Mutating a minibinder against a DUF5678 domain

The starting design is a 94-residue minibinder that lays its helix and part of its sheet against a DUF5678 domain-containing protein from a Poribacteria bacterium.

Target sequence: MREIIKYKPINKREFARKAKAIYETIRDEMEANYMGKIVAIDPETGDYFIGNSGIEAGQKARKRYPDKIFFLIRVGARAYTRL

Starting binder sequence: QKILIFKFKLKKDVEYQDKNVKITRIIKGGYVWVYIRIKIDNEWQKAKLLFKENKDGTAKSEKEIYVKDEDDDEKAFIFENLVLDVIEEYILKQ

Computed backbone of the complex, before any changes:
Amino acid sequence: MREIIKYKPINKREFARKAKAIYETIRDEMEANYMGKIVAIDPETGDYFIGNSGIEAGQKARKRYPDKIFFLIRVGARAYTRL
Amino acid sequence: QKILIFKFKLKKDVEYQDKNVKITRIIKGGYVWVYIRIKIDNEWQKAKLLFKENKDGTAKSEKEIYVKDEDDDEKAFIFENLVLDVIEEYILKQ
């Protein structure tokens, strides 16, 4: 079986921190228009992808960047809770 | 901007198990529950996914539940990405 995830070793805390910082730049728009949706964020490019579920958002993201990992955030959650 | 509409087709009766991954599913009415267990750092992590099937054989994710601790978000994104990989490899039709 192939590796399911292919990515460089990463600092998990720094990855999450960068993704959350990107989200803060779009939070107001997301909460105004996409409450309850899921945002998949690529902290390396700053791109983000919106779906009705984590699977939908993640698949949109993987179509653009098939070899990356993403940080998933539910719009309107109190913390950066996922899914 | 236009967003490509994603349609899923689910494999039927897929169960899979090796030393690091377990997949089971239950099909009832127009709903499919998929239970995914992945071993990470010698601990099993679990996701419960609910799909609703359309009459044309496509499906969409209706609900996703990941088992997590309160302060786990910085560690859990690896698990969420592994779940996406498992879905693409073992659950969706080619």

All structures and binding outcomes here are computed predictions, not measurements.

On the binder's helix, F77 rests among target I10, K12, F15, I69 and F71. Acidic residues along that helix pair with basic ones on the target: D73 with K20, E74 with R13, E80 with R82, and D85 and E88 with R62. Binder F8, L49, F51, S61 and I87 gather around target I55, while binder E64 hydrogen-bonds to the backbone of target G54 and I55. Each round mutates the binder's parent sequence, meaning the best design so far, and is compared with it.

In round 1, F51->M + D72->E + V86->G likely disfavors complex formation by a wide margin. The variant has no reliable modeled pose. Of these residues, only F51 has a steady target contact in the parent, against I55. Losing its ring could matter, but so could placing flexible glycine in the helix. The starting design remains the parent sequence.

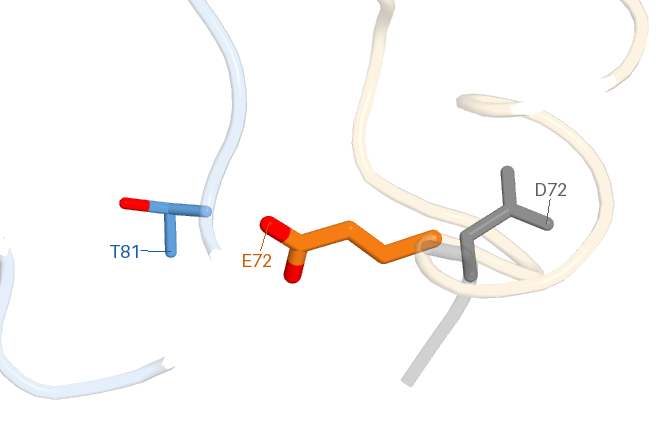
D72->E is overlaid on the parent pose near target T81, with the old side chain gray, the new one orange and target residues blue. Each close-up shows one of several predicted models, with close polar atoms joined by dashes; the text goes by what most predictions agree on, which may be fewer bonds.

For round 2, Y16->M + N81->V + E88->Y, the predicted effect on binding is strongly unfavorable. No dependable pose emerges. In the parent, Y16 only grazes target M1, but N81 hydrogen-bonds with target R62 and the F70 backbone, and E88 forms a salt bridge with R62. Valine has no polar side chain and tyrosine no charge, so this polar network plausibly suffers. The mutations are dropped.

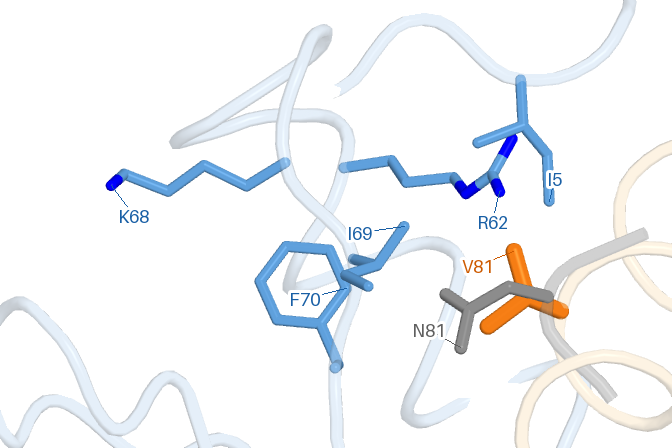
N81->V is overlaid on the parent pose beside target R62, I69 and F70.

Round 3 tries S61->L + Y66->F + D73->E, which is predicted to be affinity-enhancing. L61 offers target I55 a larger, greasier partner than serine does. F66 stays against target L83 without the hydroxyl, and E73 keeps the salt bridge to target K20 while reaching F71. Binder L84 also gains contact with I55 as F51 loses it. Better nonpolar packing may explain the gain, though no mutation is isolated. This variant becomes the parent sequence.

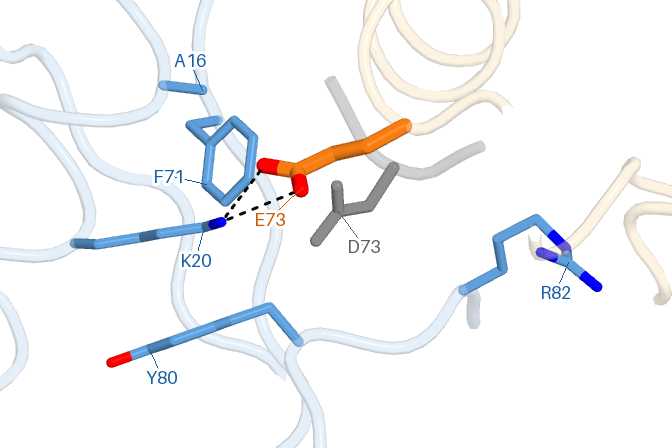
D73->E is shown with target A16, K20, F71, Y80 and R82.

In round 4, F6->Y + E74->I + L82->V renders the binder less potent at binding in the model. Y6 loses the packing that F6 has on target E56 and K60. I74 still touches target K12 but cannot keep glutamate's salt bridge and backbone hydrogen bond with R13. The shorter V82 trades target I5 and Y7 for I4. Any of these could contribute, and the parent sequence stands.

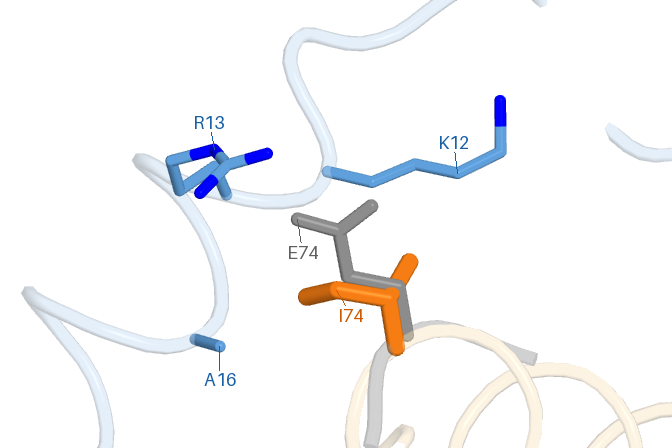
E74->I is shown with target K12, R13 and A16.

Predicted binding, given F8->V + Y90->N in round 5, stays about level. F8's faint contact with target Q59 disappears, as does Y90's packing on target I4. Meanwhile binder F6 reaches target I55, and binder D85 pairs with target K6. The two rings seem dispensable here, or their loss is offset, but the variant is not carried forward.

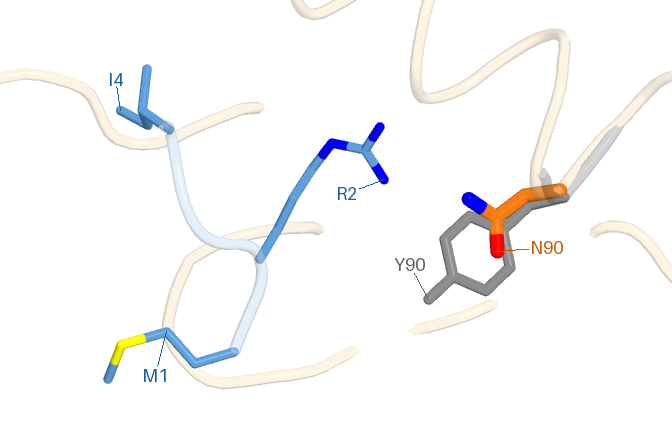
Y90->N is shown with target M1, R2 and I4.

Round 6 models I3->S + E64->T + A76->Q, which appears to impair binding severely. The complex cannot be placed with confidence. In the parent, I3 lies on target G51 and A76 has no steady partner. E64 accepts hydrogen bonds from the backbone of G54 and I55, at the start of a target helix, where exposed amide groups suit a carboxylate. Threonine is short and uncharged, making it a plausible culprit. Nothing is kept.

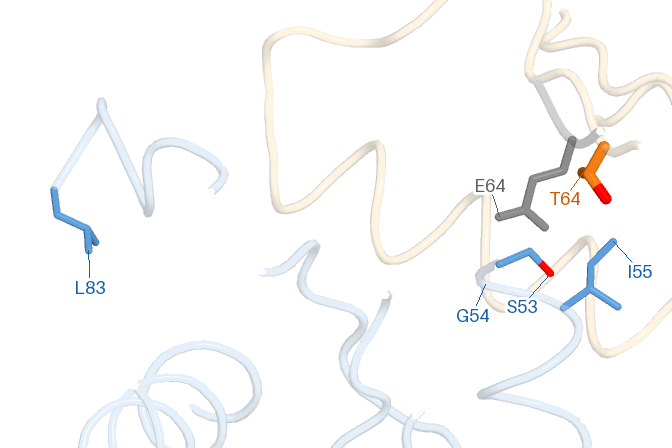
E64->T is shown with target S53, G54, I55 and L83.

In round 7, F8->L + F77->M + E89->L likely disfavors complex formation. L8, like F8, just brushes target Q59, and L89 settles onto target R2, E3 and I4. M77 keeps target K12, F15 and F71 but loses I10. A flexible methionine may fill this partly aromatic pocket less well than a flat ring does. The parent sequence is unchanged.

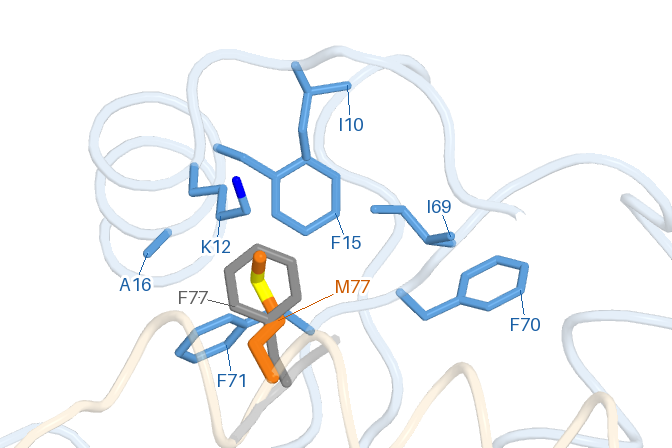
F77->M is shown with target I10, K12, F15, I69 and F71.

For round 8, E64->K + E74->G + F77->M, the computed effect on binding is highly unfavorable. No trustworthy pose is found. Lysine puts a positive charge where E64 meets the target's backbone amides, and glycine removes the side chain that pairs with target R13. Since M77 still allows a pose in round 7, these other mutations probably add to the damage. The variant is discarded.

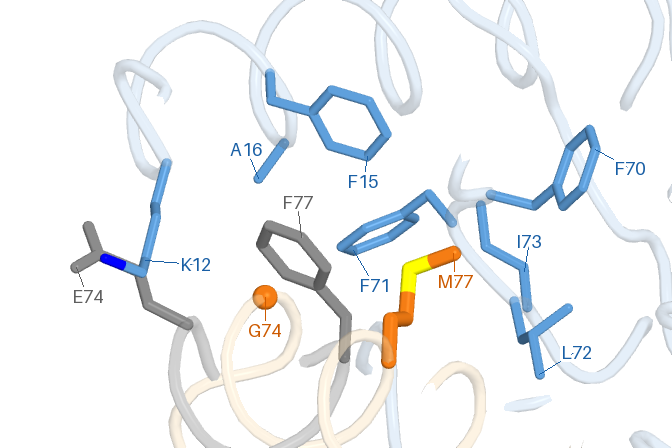
F77->M + E74->G is overlaid on the parent pose near target K12, F15, A16 and F71.

Round 9 tries E73->D + D85->E, which is classed as roughly affinity-neutral by prediction. D73 keeps both target K20 and F71, hinting that round 3's gain owes more to its other mutations. E85 gives up aspartate's salt bridges to target R2 and R62 and its hydrogen bond to Y7. Binder E74 also loses its polar links to target R13. The contacts do not explain why these losses cost so little. The parent sequence stays.

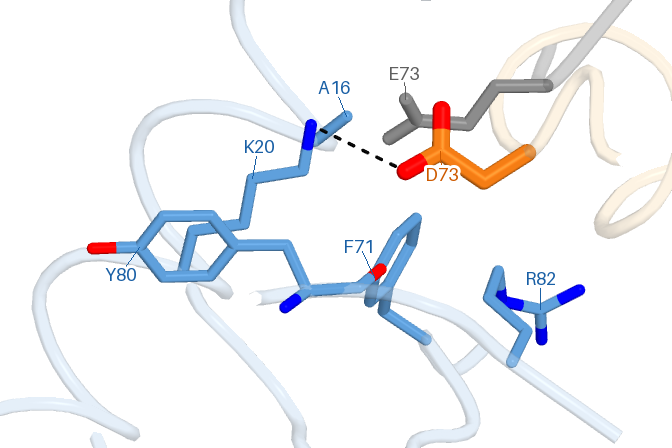
E73->D is shown with target A16, K20, F71, Y80 and R82.

In round 10, L4->D + E70->I + E89->F renders the binder far less potent at binding in the model. D4 and F89 lose the light contacts their predecessors make, with target E56 and K60 and with the target's N-terminus respectively. I70 replaces a salt bridge to target R82 with a backbone hydrogen bond, and binder L84 leaves target R62. The lost charge pair may matter, as may an acid placed near target E56. None of these is adopted.

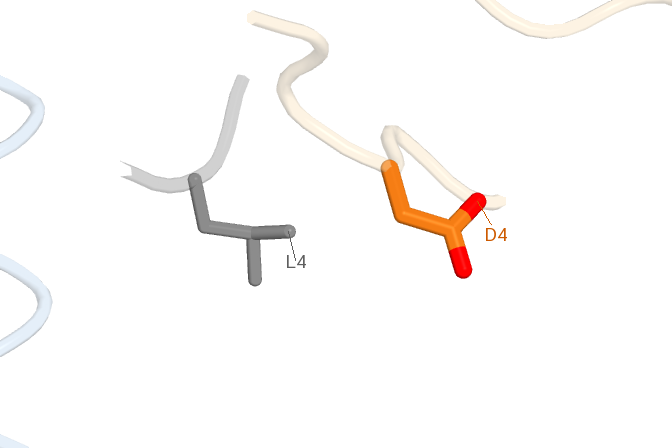
L4->D is shown with the old binder overlaid on the new pose and no target residue close enough to draw.

Predicted binding, given F8->K + I87->R in round 11, drops sharply. The model yields no convincing pose. Position 8 accepts valine in round 5, which points toward I87, although lysine at 8 could also be harmful. I87 lies against target I55, and a long, charged arginine is a poor match for that nonpolar contact. The parent sequence is retained.

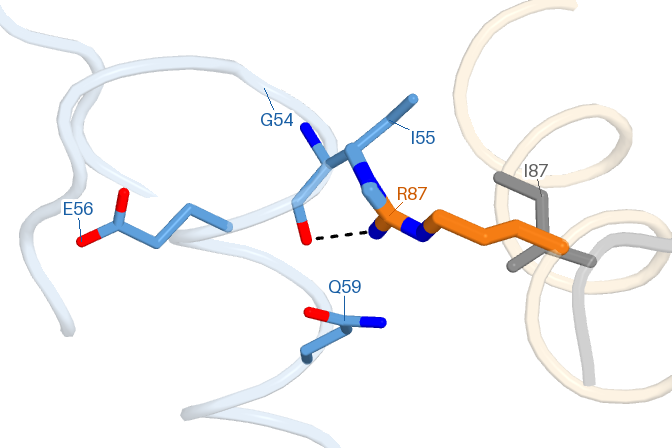
I87->R is shown with target G54, I55, E56 and Q59.

Round 12 models N20->G + E64->Q, which appears to impair binding greatly. G20 loses only a glancing contact with target I5. Q64 still sits against target S53 and I55, but the backbone hydrogen bonds to G54 and I55 vanish. Glutamine is nearly glutamate's size, so together with rounds 6 and 8 this suggests that the charge matters, though position 64 never changes alone. Both mutations are set aside.

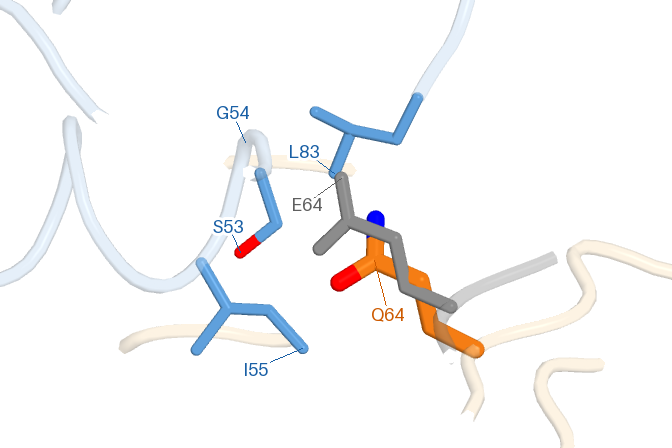
E64->Q is shown with target S53, G54, I55 and L83.

In round 13, V21->I + E62->K likely favors complex formation. V21 only skims target I5, whereas the slightly larger I21 packs against target I4. Position 62 has no steady target contact before or after, so any effect of its charge reversal is presumably indirect. Binder E88 also gains a hydrogen bond to target Q59. The credit cannot be divided, and both mutations enter the parent sequence.

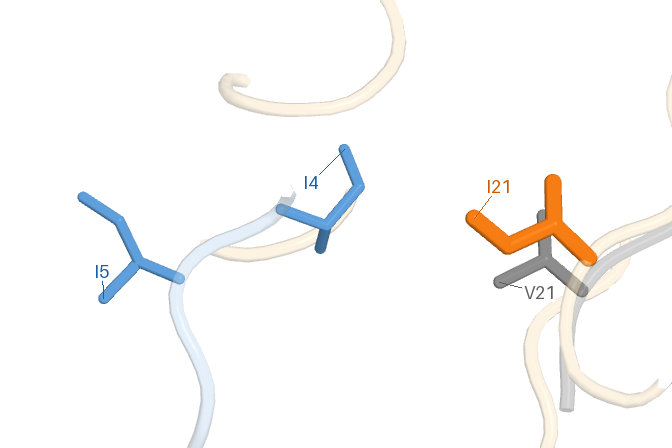
V21->I is shown with target I4 and I5.

For round 14, N54->L + V67->E + E80->M, the predicted effect on binding is unfavorable. Binder positions 54 and 67 make no steady target contact in either form. M80 lies against target G54 and L72, where E80 lies against L83. Binder F66 also loses L83, and binder E73 loses target F71, so the new packing may disturb its neighbors. The parent sequence holds.

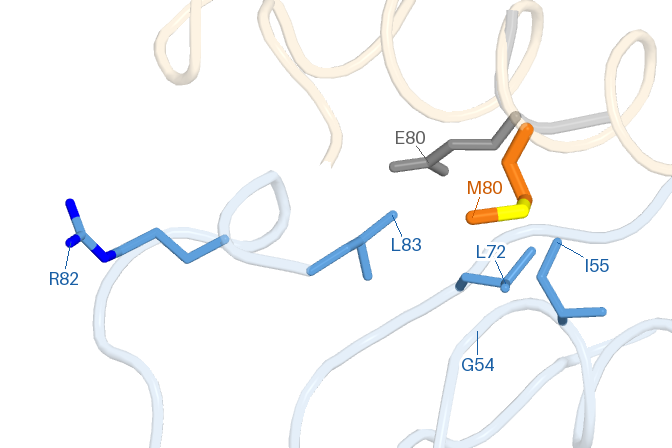
E80->M is shown with target G54, I55, L72, R82 and L83.

Round 15 tries I40->V + E73->R + L84->P, which is predicted to be strongly affinity-reducing. The binder shifts on the target. V40 just reaches target Y7, while R73 loses the K20 salt bridge and ends up on target L72, near the like charge of R74. P84 gives up leucine's packing on target I55 and G58, barely meets R62, and probably distorts the helix. Binder I3 also leaves target Y34, K37 and I50. The variant is not kept.

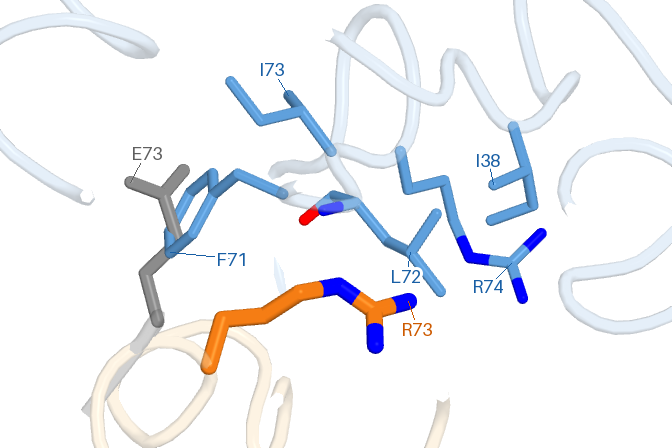
E73->R is shown near target F71, L72 and R74, with the old binder overlaid on the new pose.

In round 16, E73->D + E74->V renders the binder much less potent at binding in the model. D73 keeps target K20 but loses F71. V74 touches target K12 without bonding to the R13 backbone, and binder I3 again loses its contacts with target Y34, K37 and I50. Because D73 is tolerated in round 9, suspicion falls on valine. That round also loses the R13 bond, so the poor fit of a beta-branched residue in a helix may be part of the cost. The parent sequence stays.

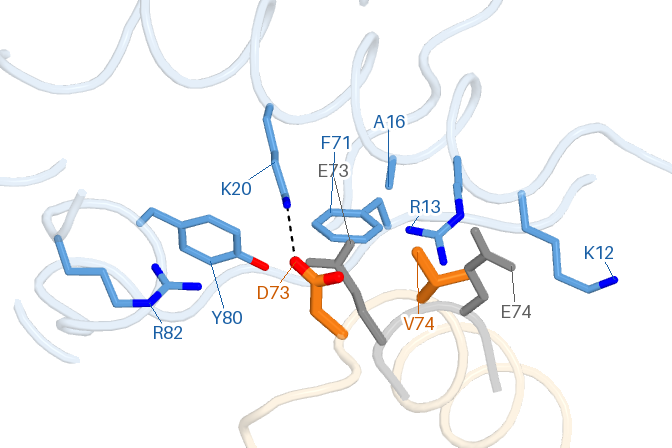
E73->D + E74->V is shown with target K12, R13, K20 and F71.

Predicted binding, given I40->V + E80->P + L82->A in round 17, falls steeply. No credible pose results. In the parent, I40 has no steady target contact, E80 rests on target L83, and L82 lightly touches target I4 and I5. Proline in mid-helix is the likeliest cause, since it could bend the segment carrying F77, N81 and L84. These mutations are dropped.

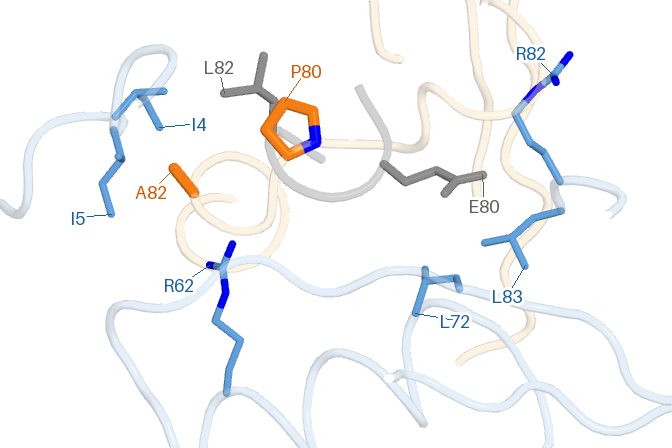
E80->P + L82->A is overlaid on the parent pose near target I4, I5, R82 and L83.

The best design overall comes from round 13 and carries V21->I + S61->L + E62->K + Y66->F + D73->E. It is predicted to bind far better than the starting design, with a confidently modeled interface.

Final binder sequence: QKILIFKFKLKKDVEYQDKNIKITRIIKGGYVWVYIRIKIDNEWQKAKLLFKENKDGTAKLKKEIFVKDEDDEEKAFIFENLVLDVIEEYILKQ

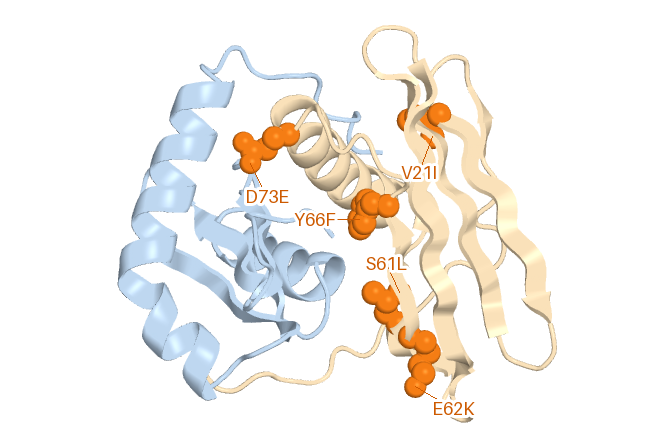
The final complex is shown with the target pale blue, the binder pale orange and the side chains that differ from the start as orange spheres.

The predictions favor a binder that surrounds target I55 with nonpolar side chains, here L49, L61, L84 and I87, and sets an aromatic ring, F77, against target K12, F15 and F71. At the edges, they favor hydrophobic residues such as I3 on target Y34 and I50, I21 on target I4, and F66 on target L83.

Among polar contacts, they favor glutamate at binder position 64, facing the backbone of target G54 and I55, and asparagine at 81, next to target R62 and F70. The target's basic residues suit acidic partners: either acid at 73 for K20, glutamate at 74 beside K12 and R13, and acids at 85 and 88 for R62. Since mutations always come in groups, each preference is an inference. The modeled outcomes argue against removing or reversing the charge at 64 or 74, placing a basic residue at 73 or 87, and putting proline or glycine into the binding helix.